# Fitting a minibinder to a DUF3081 family protein

This site on a DUF3081 family protein from Shewanella posed a mixed chemical problem. An exposed strand edge offered backbone hydrogen bonds, while the surface beside it presented leucines and aromatic rings bordered by polar and charged groups. A binder had to cover the oily surface without stranding those groups away from water.

Target sequence: MKNELNMTSALNAFNQVVKLGTKNDGIYRYQHIEAWHDFDGYTCYLKACGVTLSLLFHGKYHIDYQQPQQLNDFMSLIDKLSVKGQLG

Starting binder, 72 residues: QHYEGDDDDDDDAEVVLLFVNIMLNLGHDYVEEVIEDNPDDAEAIAAAIAAYEHMVEEALRELRRYLRRKAQ

This is the structural model for those sequences.
Amino acid sequence: MKNELNMTSALNAFNQVVKLGTKNDGIYRYQHIEAWHDFDGYTCYLKACGVTLSLLFHGKYHIDYQQPQQLNDFMSLIDKLSVKGQLG
Amino acid sequence: QHYEGDDDDDDDAEVVLLFVNIMLNLGHDYVEEVIEDNPDDAEAIAAAIAAYEHMVEEALRELRRYLRRKAQ
């Protein structure tokens, strides 16, 4: 159960960036986290820590990263942001 | 490096409803922005509404697919 993304946490984190962030040229930015969406492709994107997460319909996702430490940092950030959304 | 996965259980109602809700809210905001930024451009507004309607249809299709799985 190692490296599987929690889709609910990721979607909640996306919502928090959209809600709390500032939108410029279609990109929402909150505390060094970028979020955007592809309306025609039904895809939501999050980028932070050098990691890009794509969230697709049907519960599918992609994660692009260079180093494992970046992914660990990213996952921690997503969890923190997801929890903040539930408290606020 | 590239990592791919999916949520094996398409029957997870929380994930389906949350994703649908996010896309509908983004679509609504998109249409509002097009109207506000291009109030006299009927073609741009019509295209934005059509795109939103198509996305709503996709979202309803996903919900109906989920309900069929629950009913067996």
């Amino acid at each position: 159960m190692k490296n599987e993304l929690n889709m609910t946490s990721a979607l909640n984190a996306f919502n928090q960036v959209v809600k709390l962030g500032t939108k410029n040229d279609g990109i929402y930015r909150y505390q060094h986290i970028e979020a955007w969406h592809d309306f025609d492709g039904y895809t939501c994107y999050l980028k932070a820590c050098g990691v890009t997460l794509s969230l697709l319909f049907h519960g599918k996702y992609h994660i692009d990263y260079q180093q494992p430490q970046q992914l660990n940092d990213f996952m921690s950030l997503i969890d923190k942001l997801s929890v903040k959304g539930q408290l606020g | 490096q590239h990592y791919e996965g999916d949520d094996d259980d398409d029957d997870d109602a929380e994930v389906v409803l949350l994703f649908v809700n996010i896309m509908l809210n983004l679509g609504h905001d998109y249409v509002e922005e097009v109207i506000e930024d291009n109030p006299d451009d009927a073609e741009a507004i019509a295209a934005a509404i059509a795109a939103y309607e198509h996305m709503v249809e996709e979202a309803l299709r996903e919900l109906r697919r989920y309900l069929r799985r629950k009913a067996q």

All structures and outcomes here are computed predictions, untested by experiment.

The binder's opening strand paired with target Y61, I63 and Y65. Its first helix laid L18, F19 and I22 against target L11, and its second covered target F39, Y42 and F57. In each round, a script chose mutations to the working design, the best binder so far, and the variant was compared with it. Mutations always refer to the binder.

## Round 1: I22F+A51R+E62D

I22F+A51R+E62D was predicted to leave the binder holding the target less tightly. Beforehand, binder I22 had touched target L11, F14 and N15, A51 had met target F39, and E62 had hydrogen-bonded to target H58. The variant could not be placed reliably, so no new contacts explained the loss. The starting design stayed.

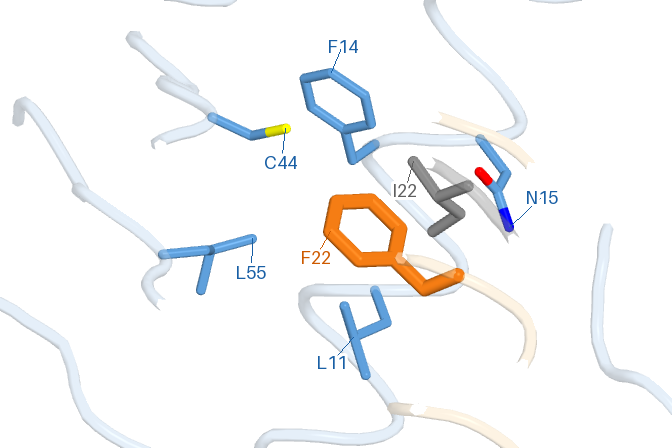
I22F is shown near target L11, F14 and N15, with the old side chain gray, the new one orange and target residues blue. Here and below, any dashes link polar atoms that lie close in one sampled model; the text goes by what most predictions agree on, which may be fewer bonds.

## Round 2: D6G+G27M+A59M

Variant D6G+G27M+A59M showed a gain in predicted affinity. Binder G27 and A59 had only grazed the target, whereas M27 reached target F39 and M59 reached target Y42 and F57. In the strand, G6 gave up packing against target K60. Flexible methionines plausibly filled space around the rings, although no mutation was isolated. All three were carried forward.

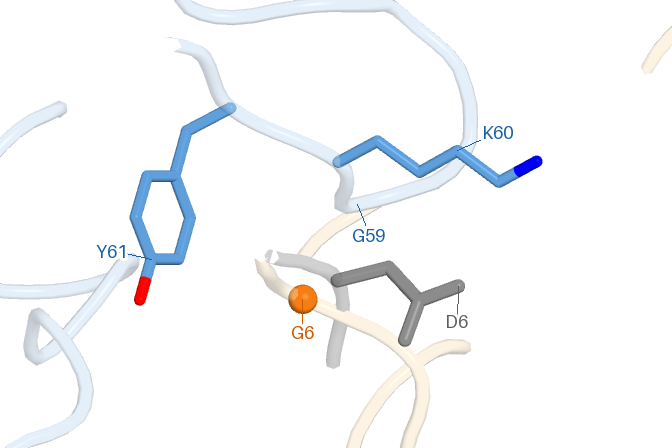
D6G is shown beside target G59, K60 and Y61.

## Round 3: Y3F+M55K

With Y3F+M55K, predicted binding held about steady. Binder F3 kept its backbone bond to target I63 but stopped packing against Y61 and I63. On the second helix, K55 retained contact with target F39 and added a salt bridge to target D40. Gains and losses may have cancelled, and neither mutation was kept.

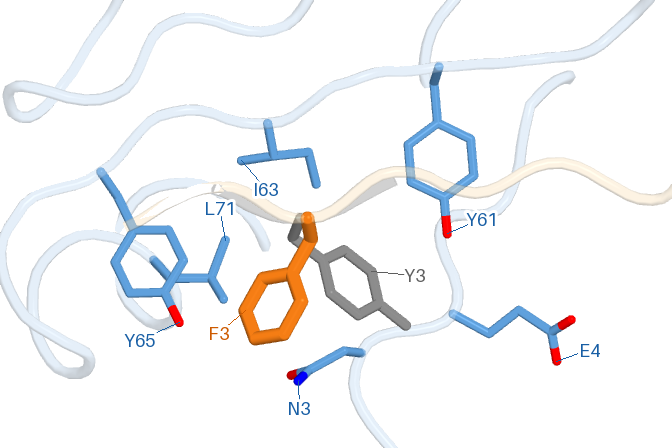
Y3F is shown with target N3, Y61 and I63.

## Round 4: M55K+E58R

Following M55K+E58R, the binder was predicted to bind more strongly. Binder M55 and E58 had rested against target F39 and Y42, respectively. Both replacements formed salt bridges with target D40, and R58 hydrogen-bonded to target Y42. Positive charge on the second helix seemed to suit this acidic loop, and the pair joined the working design.

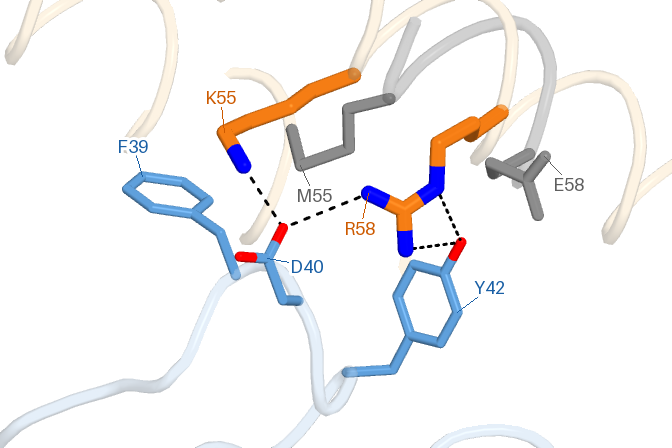
M55K+E58R is shown with target F39, D40 and Y42.

## Round 5: Y3V+F19A+M27K

Taken together, Y3V+F19A+M27K appeared to disfavor modelled binding. Binder F19 had filled a pocket lined by target L11, Y42, T43, C44, L55, L56 and F57; alanine reached only L11. Binder V3 lost packing with target Y61 and I63, and K27 largely withdrew from target F39. Reduced hydrophobic burial was a likely cause. The set was discarded.

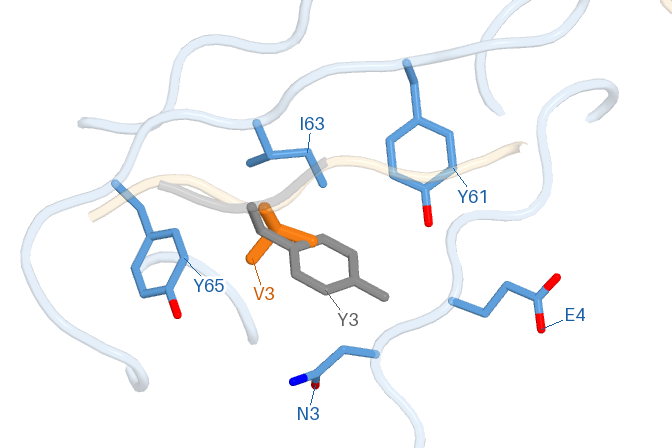
Y3V is shown near target Y61, I63 and Y65.

## Round 6: E4Q+L26T+E57A+R64A

E4Q+L26T+E57A+R64A was expected to leave the binder less tightly bound. On the first helix, L26 had touched target F14, V18, Y28 and H37, while T26 reached only H37. Binder Q4 preserved the contacts with target H62, and binder positions 57 and 64 had no lasting contacts before or after. The loss could not be assigned to one mutation, and none was kept.

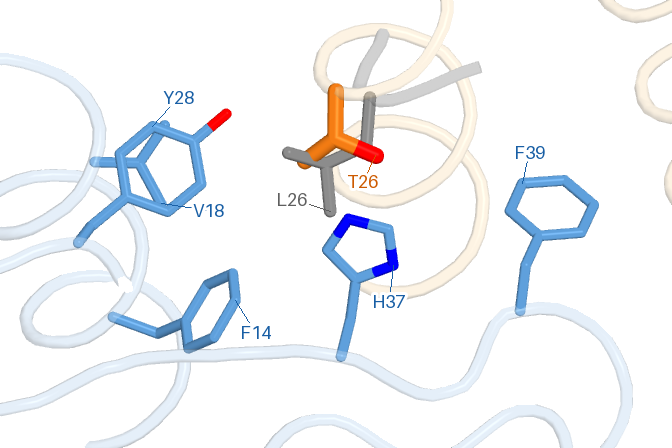
L26T is shown among target F14, V18, Y28 and H37.

## Round 7: Q1F+D8Y+D11T

Variant Q1F+D8Y+D11T showed essentially no change in computed affinity. Unlike the aspartates they replaced, binder Y8 and T11 engaged target H58. Binder F1 kept its backbone pairing with target Y65 but lost another hydrogen bond to it. New contacts brought no net benefit, so the working design stood.

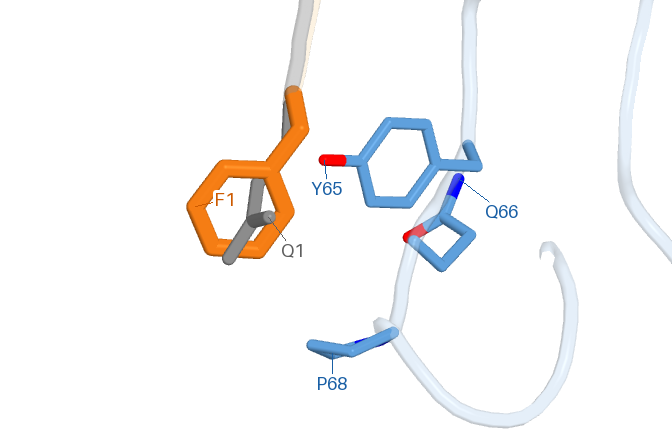
Q1F is shown beside target Y65, Q66 and P68.

## Round 8: Y3H+F19Y+K55R

With Y3H+F19Y+K55R, predicted binding worsened. Binder Y19 stayed in the pocket and hydrogen-bonded to the backbone of target Y42 and T43. However, binder H3 lost its strand contacts, and both salt bridges to target D40 disappeared. Those losses, or the cost of burying a hydroxyl, may have outweighed the new bonds. The variant was dropped.

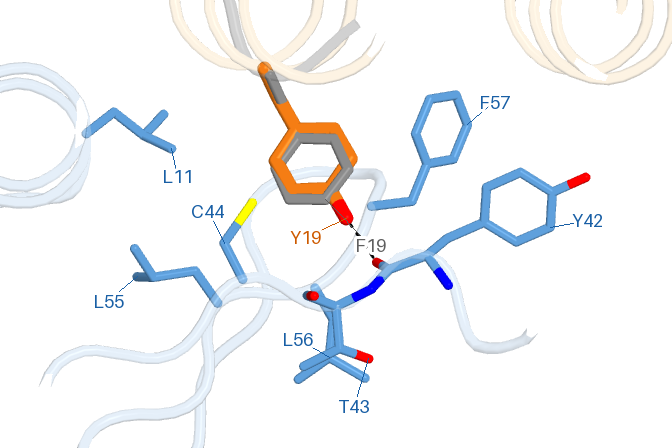
F19Y is shown with target L11, Y42, T43 and F57.

## Round 9: E4S+F19Q+R69N

Following E4S+F19Q+R69N, the binder was predicted to bind more weakly. Binder Q19 found backbone hydrogen bonds at target L56 and H58 but covered less of the pocket than phenylalanine. Binder S4 still bonded to target H62, and N69 lost only a marginal contact. An amide was probably a poor substitute for the ring. Nothing was retained.

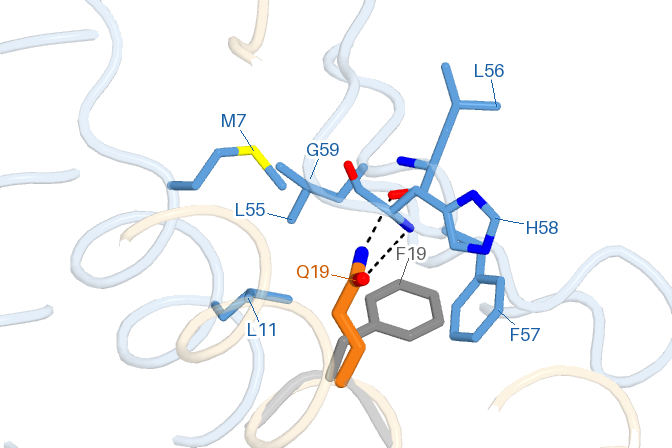
F19Q is shown with target L11, L56, F57 and H58.

## Round 10: E4K+F19Y+M23Y

As a set, E4K+F19Y+M23Y appeared to disfavor computed binding. Both tyrosines added hydrogen bonds to the target backbone, but binder K4 lost the bond to target H62, and backbone pairing with target I63 and Y65 broke. The loosened strand may have cost more than the helix gained. The working design was unchanged.

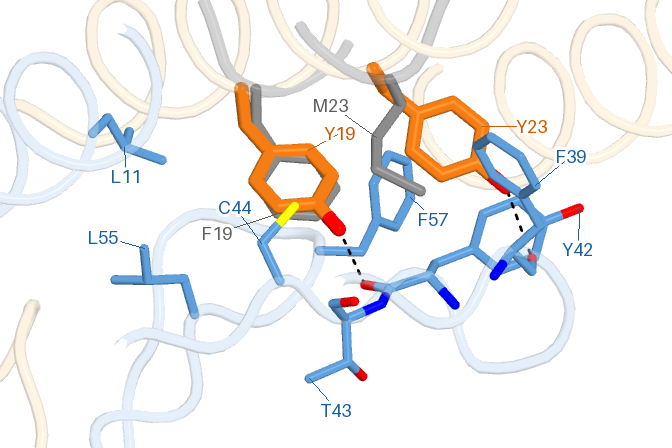
F19Y+M23Y is shown with target F39, Y42, T43 and F57.

## Round 11: E4Q+Y30E

E4Q+Y30E was predicted to leave the binder more tightly bound. On the first helix, Y30 had lacked a stable partner, whereas E30 lay against target F39. Binder Q4 still touched target H62 without the hydrogen bond, and binder K55 lost its salt bridge. These contacts did not readily explain the gain. Both mutations were carried forward.

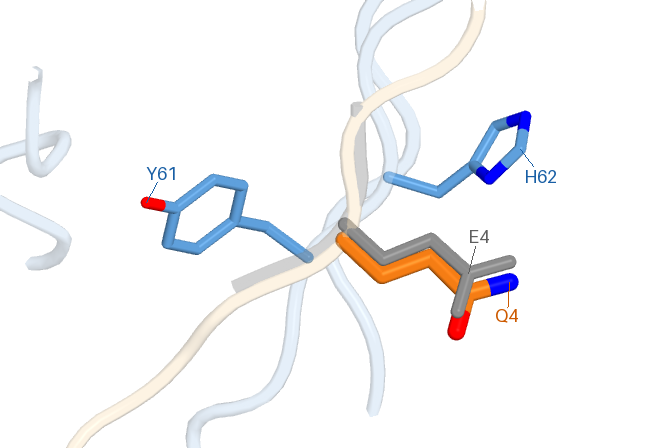
E4Q is shown beside target Y61 and H62.

## Round 12: Q4E

The reversion Q4E showed about the same predicted affinity. Either side chain rested against target H62. Since restoring glutamate cost little, Y30E was the likelier source of the previous gain. The working design kept Q4.

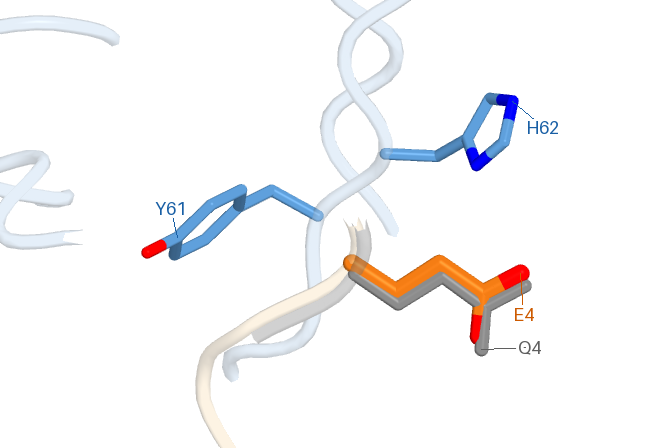
Q4E is shown beside target Y61 and H62.

## Round 13: D7A+L26T

With D7A+L26T, modelled binding worsened. In the binder's loop, A7 turned a glancing contact with target G59 into a backbone hydrogen bond. Binder T26 only skimmed target F14 and H37, where leucine had packed broadly. The two effects could not be separated, and the pair was set aside.

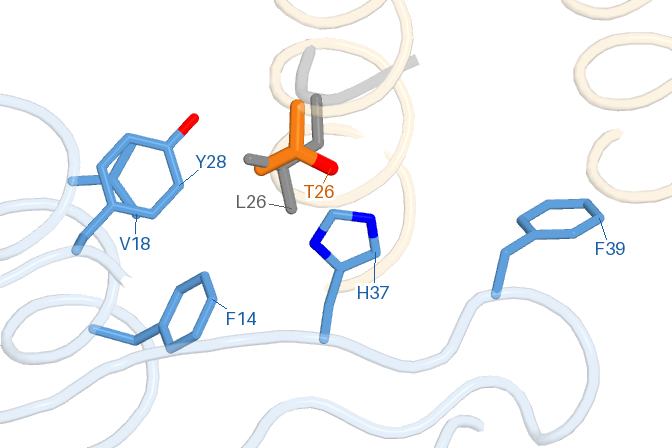
L26T is shown near target F14, H37 and F39.

## Round 14: Q4E+E62D

Following Q4E+E62D, the binder was expected to bind about as strongly as before. The shorter D62 on the second helix kept its contacts with target Y42 and F57 and added a hydrogen bond to Y42, while binder E4 lost touch with target H62. Either acid seemed acceptable at binder position 62. Neither mutation was adopted.

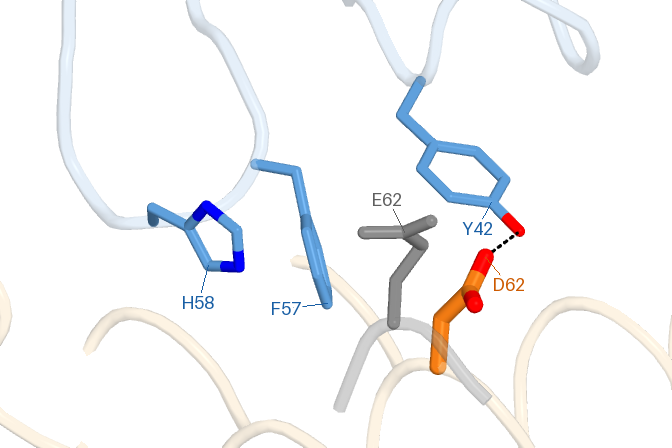
E62D is shown with target Y42, F57 and H58.

## Round 15: H2N+D12E+V16T+E62D

Taken together, H2N+D12E+V16T+E62D appeared to favor predicted binding. Binder D12 had made no lasting contact, but the longer E12 reached target H58 and formed a salt bridge with target K60. Binder T16, similar in shape to valine, stayed against target F57 and hydrogen-bonded to its backbone. Binder D62 bonded to target Y42, while N2 left target H62. Better-placed polar groups may have helped, and all four mutations were kept.

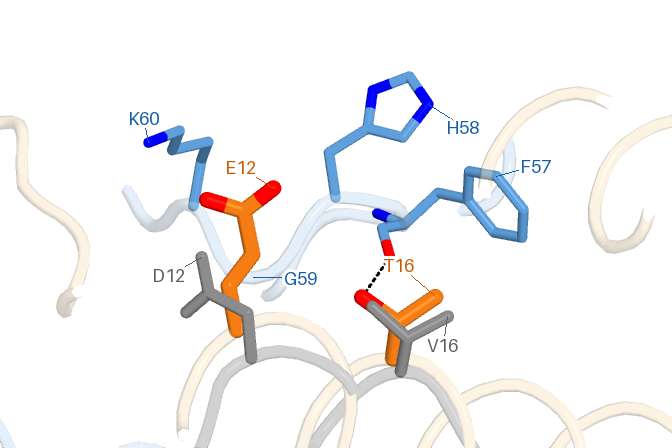
V16T+D12E is shown with target F57, H58 and K60.

## Round 16: L18M+F19W+V20A

L18M+F19W+V20A was predicted to leave the binder far less tightly bound. Binder W19 retained much of the pocket contact and M18 added target N12, but A20 lost target F57, and T16 lost its backbone partner there. The bulky indole may have shifted the helix, though the contacts hardly explained so large a drop. The set was rejected.

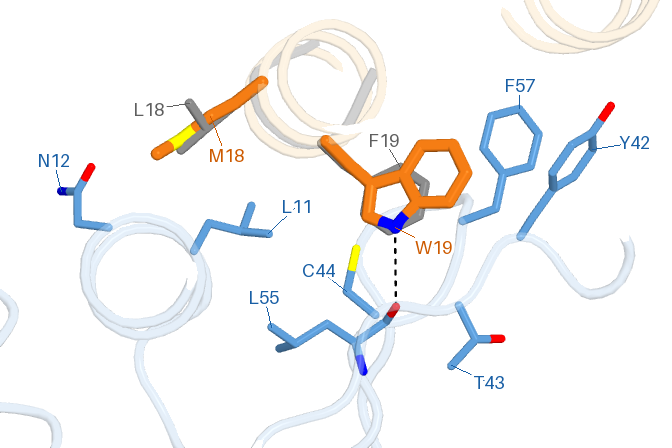
F19W+L18M is shown with target L11, N12, L55 and F57.

## Round 17: G5M

Variant G5M showed no appreciable change in computed affinity. Methionine only brushed target G59 and Y61, and the strand lost backbone bonds to target Y61 and I63. The neutral result cautioned against treating each strand bond as essential. Glycine stayed.

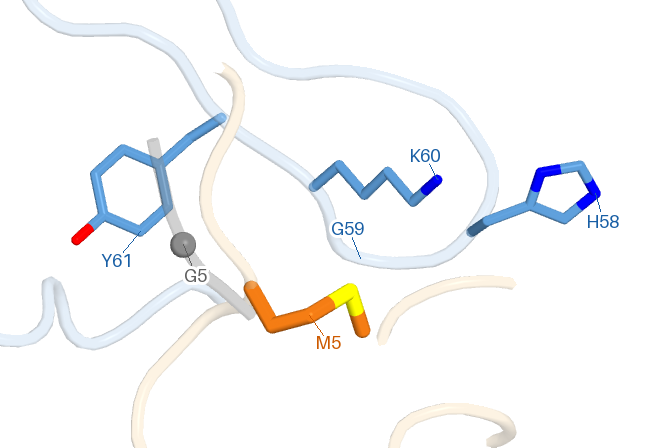
G5M is shown near target G59, K60 and Y61.

## Round 18: Y3F+Q4N+L18W+L26E

With Y3F+Q4N+L18W+L26E, predicted binding worsened sharply. Binder F3 lost a hydrogen bond to target Y65, while N4 gained one to target H62. Binder W18 traded target T8 for N12, and E26 bonded to target Y28 but left F14 and F39. Added bulk and a charge near hydrophobic surface were plausible causes, neither tested alone. Nothing was carried forward.

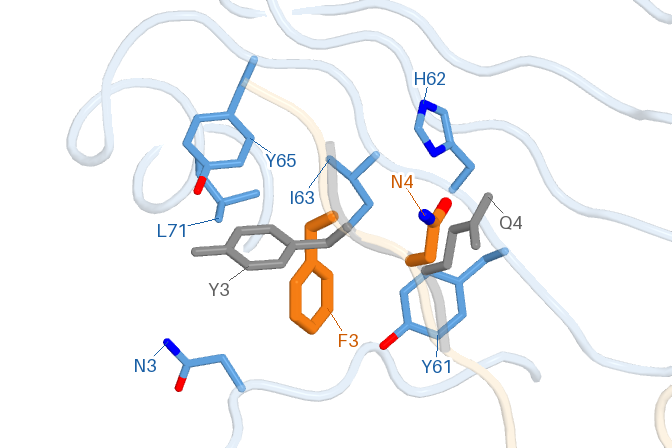
Y3F+Q4N is shown with target Y61, H62, I63 and Y65.

## Round 19: L26T

Following L26T alone, the binder was predicted to bind more strongly. Threonine kept only target V18 among leucine's partners, but binder M27 gained target H37 and G41, and binder M59 gained target F57. The smaller residue may have let the helices settle closer in this background. The losses in rounds 6 and 13 therefore probably reflected the accompanying mutations or the different working designs. L26T was kept.

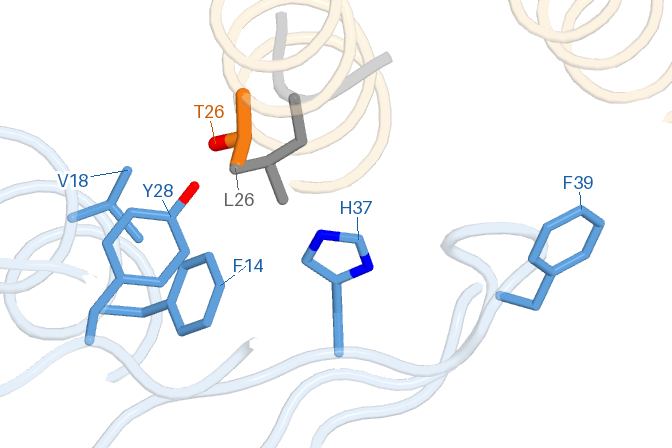
L26T is shown with target F14, V18 and H37.

## What the predictions favor

The best design came from round 19, with predicted binding far better than at the start. It carried H2N+E4Q+D6G+D12E+V16T+L26T+G27M+Y30E+M55K+E58R+A59M+E62D.

Final sequence: QNYQGGDDDDDEAEVTLLFVNIMLNTMHDEVEEVIEDNPDDAEAIAAAIAAYEHKVERMLRDLRRYLRRKAQ

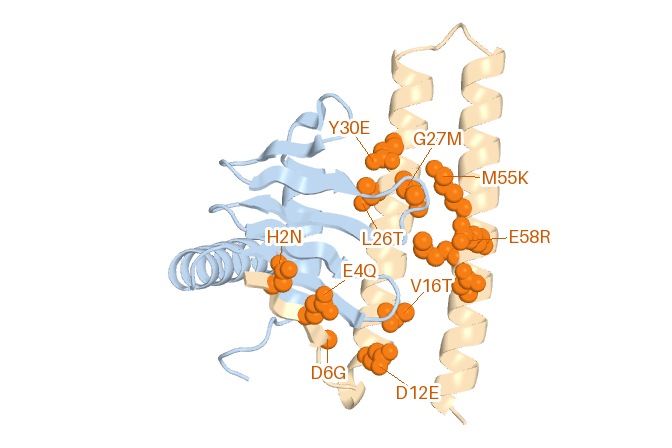
The final complex is shown with the target pale blue, the binder pale orange and side chains that differ from the start as orange spheres.

The predictions favored a hydrophobic center, with binder F19 between target L11, L55 and F57, supported by binder L18, V20, I22 and M23. Flexible methionines at binder positions 27 and 59 extended this cover around target G41. Alongside, binder Q1, Y3 and G5 paired with the target's strand edge, while position 4 accepted glutamine or glutamate.

At the rim, the favored designs matched polar partners. Binder K55 and R58 brought positive charge toward target D40, binder E30 hydrogen-bonded to target Y28 and H37, and binder D62 bonded to target Y42. Binder E12 and T16 arrived in a favorable set, although their new polar bonds did not persist in the final model. Position 26 preferred threonine to leucine in the final background.

The predictions argued against replacing binder F19: every variant with a smaller, more polar or larger residue there fared worse, though always alongside other mutations. With the same caveat, they discouraged aromatic bulk at binder positions 18, 22 and 23, and charge at 26 or 27.